Researcher: A histidine, flanked by arginines on a strand, marks this site on the Streptomyces anti-sigma factor antagonist. The binder is a nanobody.

Target: MTRSPAPPPPASPGDRAGERLRHRTEARGAGTVVRLGGEIDLDNAGELETVLTAALSLAGHGAPLTLDLSEVSFCDSTGLNTLLHVRLLAEARHSRLSVVSASARVARLLDLTRTADLLGFPAAEAPPGGDDHAP

Starting nanobody: EVQLVESGGGLVQPGGSLRLSCAASGFTLSDNVSSWVRQAPGKGLEWIGRILTDGDTYYNPSLKSLVTISRDNSKNTLYLQMNSLRAEDTATYYCATLITESDGNNKLYWGQGTTVTVSS

Modelled complex:
């Protein structure tokens, strides 16, 4: 058997991208708030998932997990899928994941993909439950 | 180096009481939010409660009457007092603390856990 050739070490994603996912988790009562900043993409989706699942583990059952995305300058489909995945994990623990704030660019992504309601992001003045109506 | 070391686990009879400790080093415990979490054999993690930097505590409602979280800042140690223990309280108990790193992010650190067995 040939030895597995060691692949060259990739540049550290955080070092190369310089985009640095910024994140702070804060306790709020029995729930948590996670404030995110920077860019969210394939390079840091795993880190994002780790941060959010840790925040969920620190929240009481049924307590909210709240996301502040106002400083997120970019989010692609991988980042969005990560948020949706963690939403499902939160629901399994009877908790609600909600995006309380988003940058204009992220708000546009949520609108274009029709995921704002799933992520609890308020459409300005829209009533809750918009996804329940048949098109 | 950040470390959290739980201790105080062991065998206890039903109806008994036990106090678990979590000794912290490498950071100041009172500057950070800390939690207790447990995992029973074959089950997922169950949140017990947390203590905030101001000392306010929050508990899992199903455990609230049975547990008390406290902190001794002079010993940099977090405590979990458990009373009226039942067989279903058999689990590994972990402390966890959110610590702000130099880059401004914070990160969750876990202890190794201490095992409590409630058996007659």
């Amino acid at each position: 058997m040939t030895r597995s050739p060691a692949p060259p070490p990739p540049a550290s994603p955080g070092d190369r991208a310089g985009e640095r996912l910024r994140h702070r988790t804060e306790a709020r009562g029995a729930g948590t708030v996670v404030r995110l900043g920077g860019e969210i993409d394939l390079d840091n989706a795993g880190e994002l998932e780790t941060v959010l699942t840790a925040a969920l583990s620190l929240a009481g059952h049924g307590a909210p997990l709240t996301l502040d995305l106002s400083e997120v300058s970019f989010c692609d489909s991988t980042g969005l899928n990560t948020l949706l995945h963690v939403r499902l994990l939160a629901e399994a623990r009877h908790s609600r994941l909600s995006v309380v704030s988003a940058s204009a660019r992220v708000a546009r992504l949520l609108d274009l993909t029709r995921t704002a309601d799933l992520l609890g992001f308020p459409a300005a003045e829209a009533p809750p439950g918009g996804d329940d109506h048949a098109p | 180096e950040v470390q959290l070391v739980e201790s105080g686990g062991g065998l206890v009879q039903p109806g008994g009481s036990l106090r678990l400790s979590c000794a912290a080093s490498g950071f100041t415990l009172s500057d950070n939010v800390s939690s207790w979490v447990r995992q029973a054999p074959g089950k997922g993690l169950e949140w017990i409660g947390r203590i905030l930097t101001d000392g306010d505590t929050y508990y899992n409602p199903s455990l609230k009457s049975l547990v008390t979280i406290s902190r001794d800042n002079s010993k940099n140690t977090l405590y979990l007092q458990m009373n009226s223990l039942r067989a279903e309280d058999t689990a590994t108990y972990y402390c966890a603390t959110l610590i702000t790193e130099s880059d401004g992010n914070n990160k969750l650190y876990w202890g190794q856990g201490t095992t409590v067995t409630v058996s007659s």

Modeller: Structures and outcomes here are computed rather than measured, with each effect drawn from comparing predicted interfaces. Numbering is sequential along each chain, without an antibody scheme, and all substitutions are in the nanobody. At the start, its CDR3 runs along the target's H23 strand, CDR2 meets the target loop at G29 and A30, and framework W47 rests by the target's helical L58. The parent means the best design so far.

Researcher: I only have budget for mutants that improve binding. Does L to F at position 29, S to G at position 30 and L to D at position 52 qualify?

Modeller: It qualifies; predicted binding goes up, and this becomes the parent. The CDR1 positions, 29 and 30, make no lasting contact before or after, while position 52 in CDR2 still just grazes target A27. The binder's R50 even loses some hydrogen bonds, so the contacts don't explain the gain.

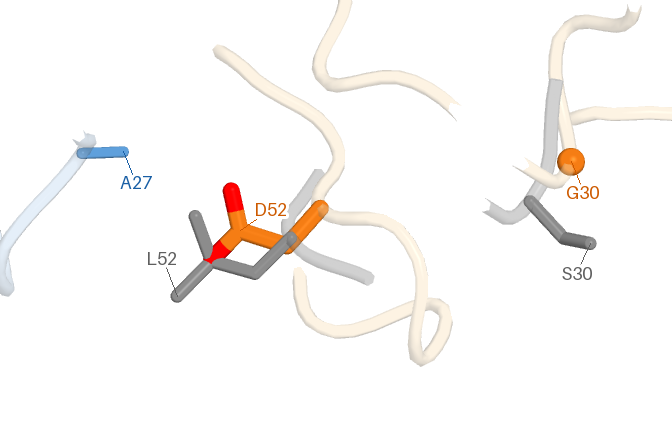
L to D at position 52 and S to G at position 30, with old side chains gray, new ones orange and target A27 blue. Each close-up shows one of several predicted models, with close polar atoms joined by dashes; a bond that most other predictions lack is treated as absent in the text.

Researcher: Is Y to K at position 58 with L to R at position 108 a gain-of-affinity pair?

Modeller: No, it sharply reduces predicted affinity. In the parent, CDR2's Y58 lies against target G29, and CDR3's L108 against target A54 and L58. The mutant has no reliable pose, but positive charges plausibly suit these uncharged surfaces poorly.

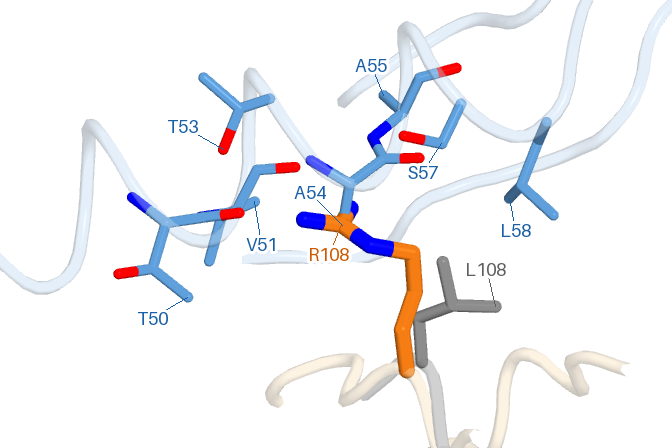
L to R at position 108, overlaid on the parent's pose, with target A54, S57 and L58.

Researcher: Would R to S at position 50, G to R at position 104 and N to G at position 106 leave binding unaffected?

Modeller: No, modelled binding would drop steeply. CDR2's R50 hydrogen-bonds to the backbone of target G29, while in CDR3, G104 bonds to target R24 and N106 to target H23 and T25. The mutant cannot be placed confidently, perhaps because both loops are disturbed at once.

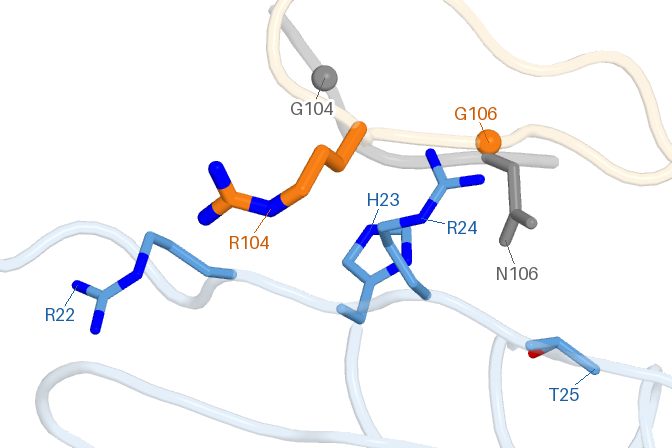
N to G at position 106 and G to R at position 104, on the parent's pose, with target R22 through T25.

Researcher: True or false: I to V at position 99 with K to R at position 107 would outperform the parent.

Modeller: True, it is predicted to, and both CDR3 substitutions carry forward. Position 99 stays without a steady contact, while R107 brushes target H23, where lysine had no stable partner. The binder's R50 and Y58 also gain contacts with target A30, so the benefit may be indirect.

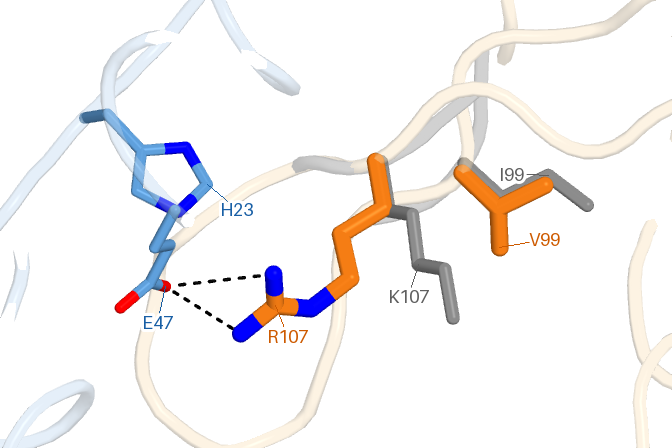
K to R at position 107 and I to V at position 99, with target H23 and E47.

Researcher: Does Y to E at position 58, N to Q at position 105 and N to T at position 106 earn a place in my budget?

Modeller: It doesn't; predicted binding goes far down. The parent's Y58 covers target G29 and A30, and both CDR3 asparagines hydrogen-bond to target H23. Losing the ring or reshaping those polar side chains could hurt, but without a dependable mutant pose the cause stays open.

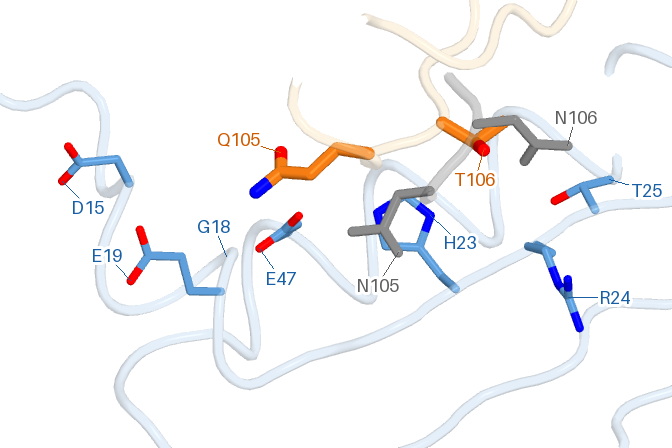
N to T at position 106 and N to Q at position 105, on the parent's pose, with target H23, R24 and T25.

Researcher: Is there an affinity gain from S to R at position 35, L to Y at position 98 and N to S at position 105?

Modeller: No, computed affinity falls. The pose shifts, and CDR1's R35 bonds to the backbone of target L58, which serine only skimmed. However, CDR3's Y98 keeps target T25 but loses L58, and S105 loses its bond to the target H23 side chain and its contacts with L21 and R22. Serine may be too short here.

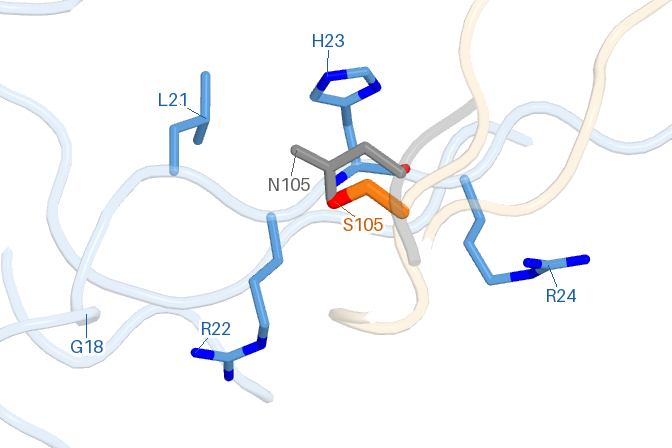
N to S at position 105, with target L21, R22 and H23.

Researcher: Is it true that R to K at position 50 with N to Q at position 106 would leave binding unaffected?

Modeller: No, binding is expected to drop heavily. The parent's R50 bonds to the target backbone at G29 and A30, and its N106 fits along target H23 to T25. No trustworthy pose emerges for the mutant. Both substitutions preserve charge, which suggests that length and hydrogen-bond geometry matter at one or both positions.

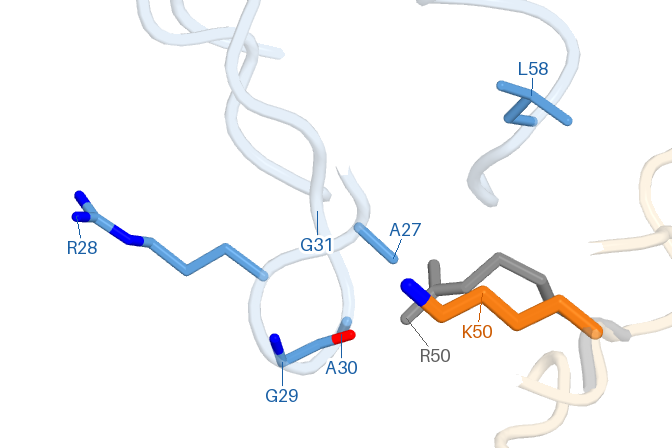
R to K at position 50, overlaid on the parent's pose, with target A27, G29, A30 and L58.

Researcher: True or false: T to D at position 100 with S to P at position 102 would beat the parent.

Modeller: True, it is predicted to bind better and becomes the parent. In CDR3, T100 had no steady partner, whereas D100 forms a salt bridge with target R24. Position 102 has no lasting contact either way. Charge pairing is the likely explanation, though proline could also help by stiffening the loop.

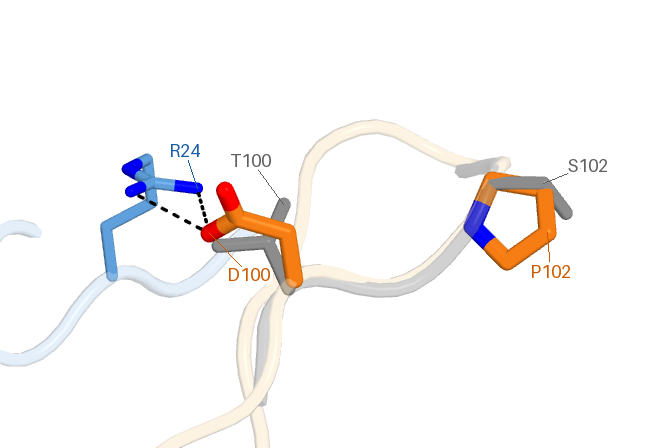
T to D at position 100 and S to P at position 102, with target R24.

Researcher: Does S to M at position 35, D to W at position 100 and N to T at position 106 qualify for the budget?

Modeller: It doesn't; modelled binding falls a long way. M35 packs against target S57 and L58, which serine hardly reached, and T106 keeps the asparagine's contacts. But W100 merely grazes target R24, and the binder's G104 loses its bond to that arginine. The missing salt bridge is a reasonable suspect.

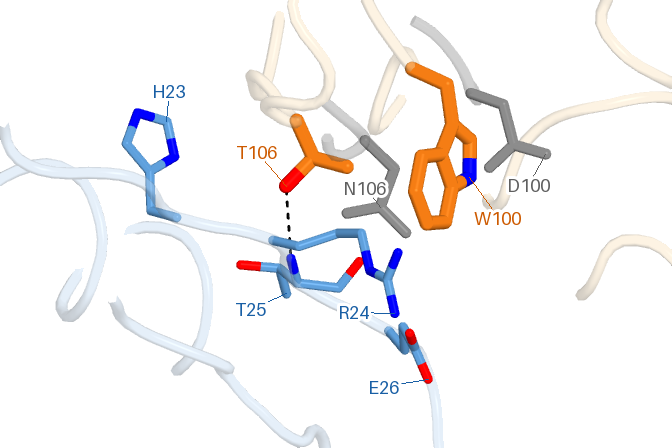
N to T at position 106 and D to W at position 100, with target H23 through E26.

Researcher: Do N to Q at position 105 and R to L at position 107 raise affinity?

Modeller: No, they greatly reduce predicted affinity. L107 rests on target H23, which arginine only brushed, but Q105 loses the asparagine's bond to that side chain. The pose shifts and the binder's N106 loses its backbone pairing with the same histidine. The longer glutamine may push CDR3 out of alignment.

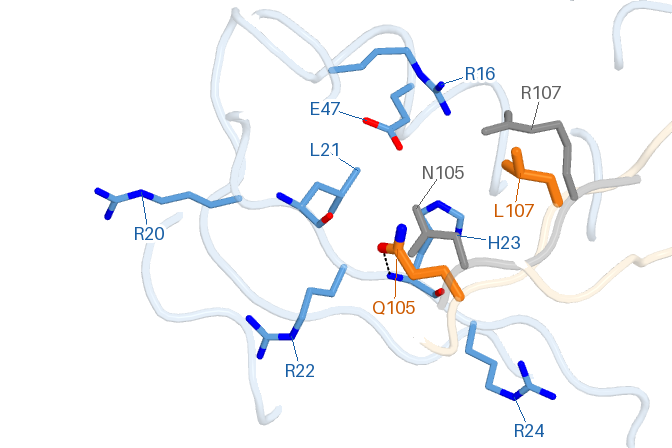
N to Q at position 105 and R to L at position 107, with target R22, H23 and E47.

Researcher: Would binding be unaffected by L to Y at position 98 with D to M at position 103?

Modeller: No, computed binding would drop. Y98 keeps leucine's packing on target T25 and L58 and adds a bond to the backbone of target A55, in a shifted pose. M103, in CDR3, trades aspartate's salt bridge with target R20 for glancing contacts with E19 and R22. Either added bulk or lost charge could be responsible.

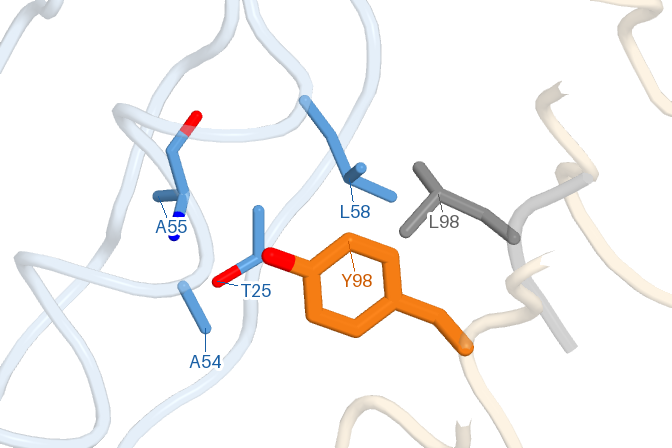
L to Y at position 98, with target T25, A54, A55 and L58.

Researcher: True or false: S to N at position 34 with R to K at position 107 would outperform the parent.

Modeller: False, it is predicted to underperform. Position 34 in CDR1 has no steady contact in either form, and K107 gives up arginine's light touch on target H23 and E47. The binder's R50 also loses its bonds to target A30 and L58, hinting at an indirect effect.

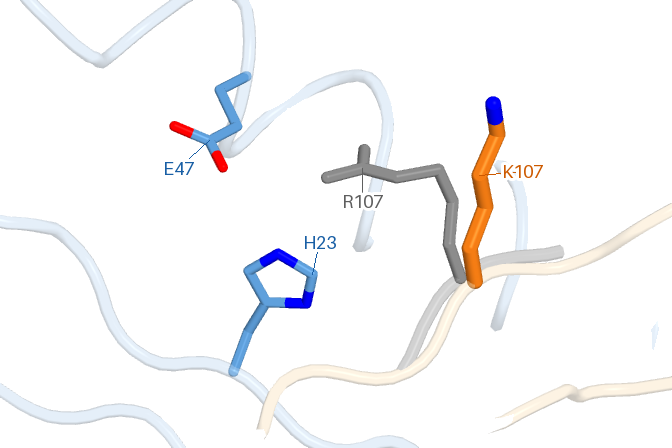
R to K at position 107, with target H23 and E47.

Researcher: Is Y to I at position 58, N to L at position 106 and L to V at position 108 worth my budget?

Modeller: It isn't; predicted binding goes down sharply. The mutant has no convincing pose, so the reasons are inferred. Leucine lacks the amide with which N106 bonds to target T25, isoleucine lacks Y58's flat face against target G29 and A30, and valine may fall short of target A54 and L58.

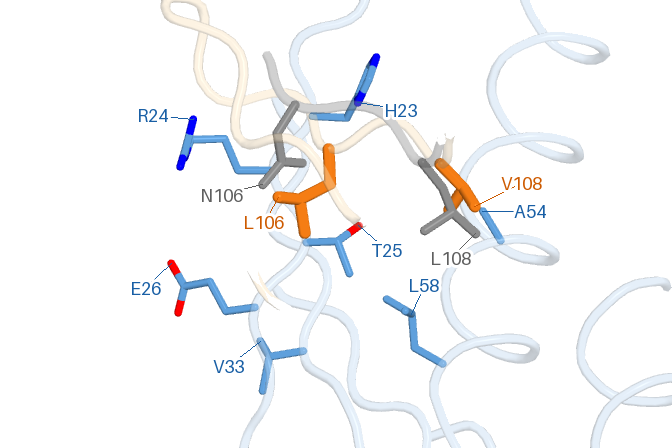
N to L at position 106 and L to V at position 108, on the parent's pose, with target H23, T25, A54 and L58.

Researcher: Is V to I at position 99 with N to G at position 105 a gain-of-affinity pair?

Modeller: No, modelled affinity is much lower. Position 99 again has no stable contact. Glycine gives up the asparagine's hold on target R22 and H23, bonding instead through its backbone to target R24 as the pose moves. The missing side chain, and perhaps added flexibility, probably account for much of this.

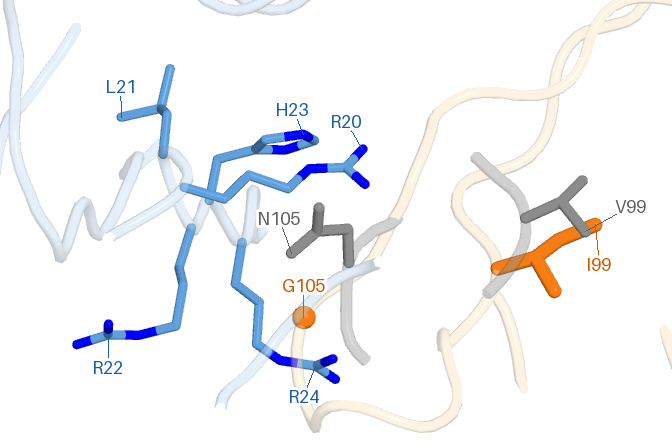
N to G at position 105 and V to I at position 99, with target R20 through R24.

Researcher: Is it true that F to L at position 29 with R to F at position 107 would make no difference?

Modeller: No, binding is expected to drop. Neither residue at position 29 holds the target. F107 packs against target H23 but lacks arginine's faint contact with target E47. A positive charge may suit that acidic neighbour, though the CDR1 reversal could also matter.

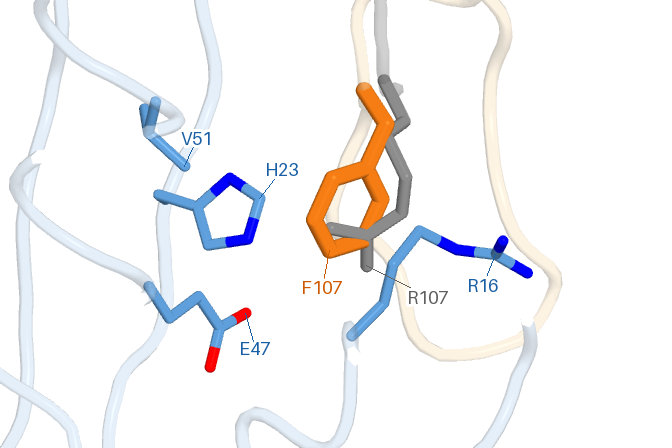
R to F at position 107, with the parent laid onto the mutant's pose beside target H23 and E47.

Researcher: True or false: N to Q at position 106 with L to M at position 108 would bind better than the parent.

Modeller: False, it is predicted to fall far behind. M108 keeps leucine's contacts with target A54 and L58. Q106 retains target R24 and T25 but loses its backbone's bonds to H23, while the binder's G104 lets go of target R24. The extra methylene may displace the loop from the strand.

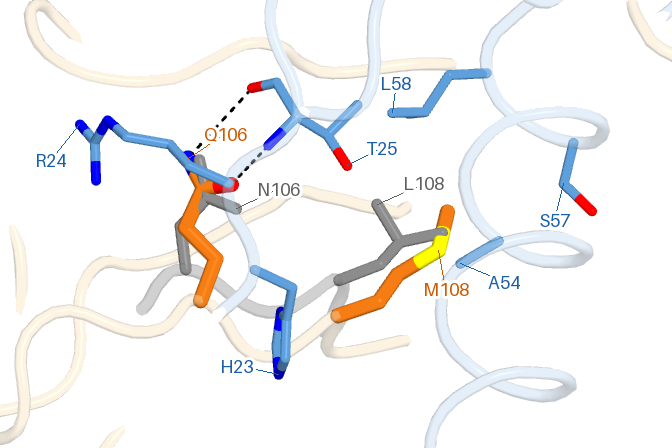
N to Q at position 106 and L to M at position 108, with target H23, R24, T25, A54 and L58.

Researcher: Which design is best overall?

Modeller: The current parent, which has a confidently modelled interface and is predicted to bind far better than the start. It carries F29, G30, D52, V99, D100, P102 and R107.

Final nanobody: EVQLVESGGGLVQPGGSLRLSCAASGFTFGDNVSSWVRQAPGKGLEWIGRIDTDGDTYYNPSLKSLVTISRDNSKNTLYLQMNSLRAEDTATYYCATLVDEPDGNNRLYWGQGTTVTVSS

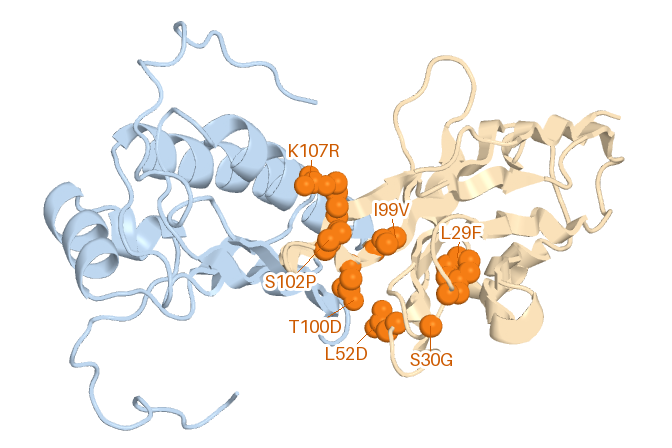
The whole final complex, with the target pale blue, the binder pale orange and side chains that differ from the start as orange spheres.

Researcher: What does this target want from a binder?

Modeller: The predictions favor a CDR3 that hydrogen-bonds closely along target H23 to T25, using glycine at position 104 and short amides, N105 and N106. Around that core, they favor aspartates at positions 100 and 103 to pair with target R24 and R20, and arginine at 107 near target E47. Leucines at 98 and 108, with framework W47, supply nonpolar packing around target L58. In CDR2, R50 donates hydrogen bonds to the target backbone, and Y58 lays an aromatic ring on target G29 and A30.

Every mutant combines substitutions, so these preferences are inferences about individual positions. With that caution, the predictions argue against resizing either asparagine, replacing the aspartates with hydrophobic residues, exchanging R50 even for lysine, enlarging position 98 to tyrosine, or putting charge at positions 58 and 108.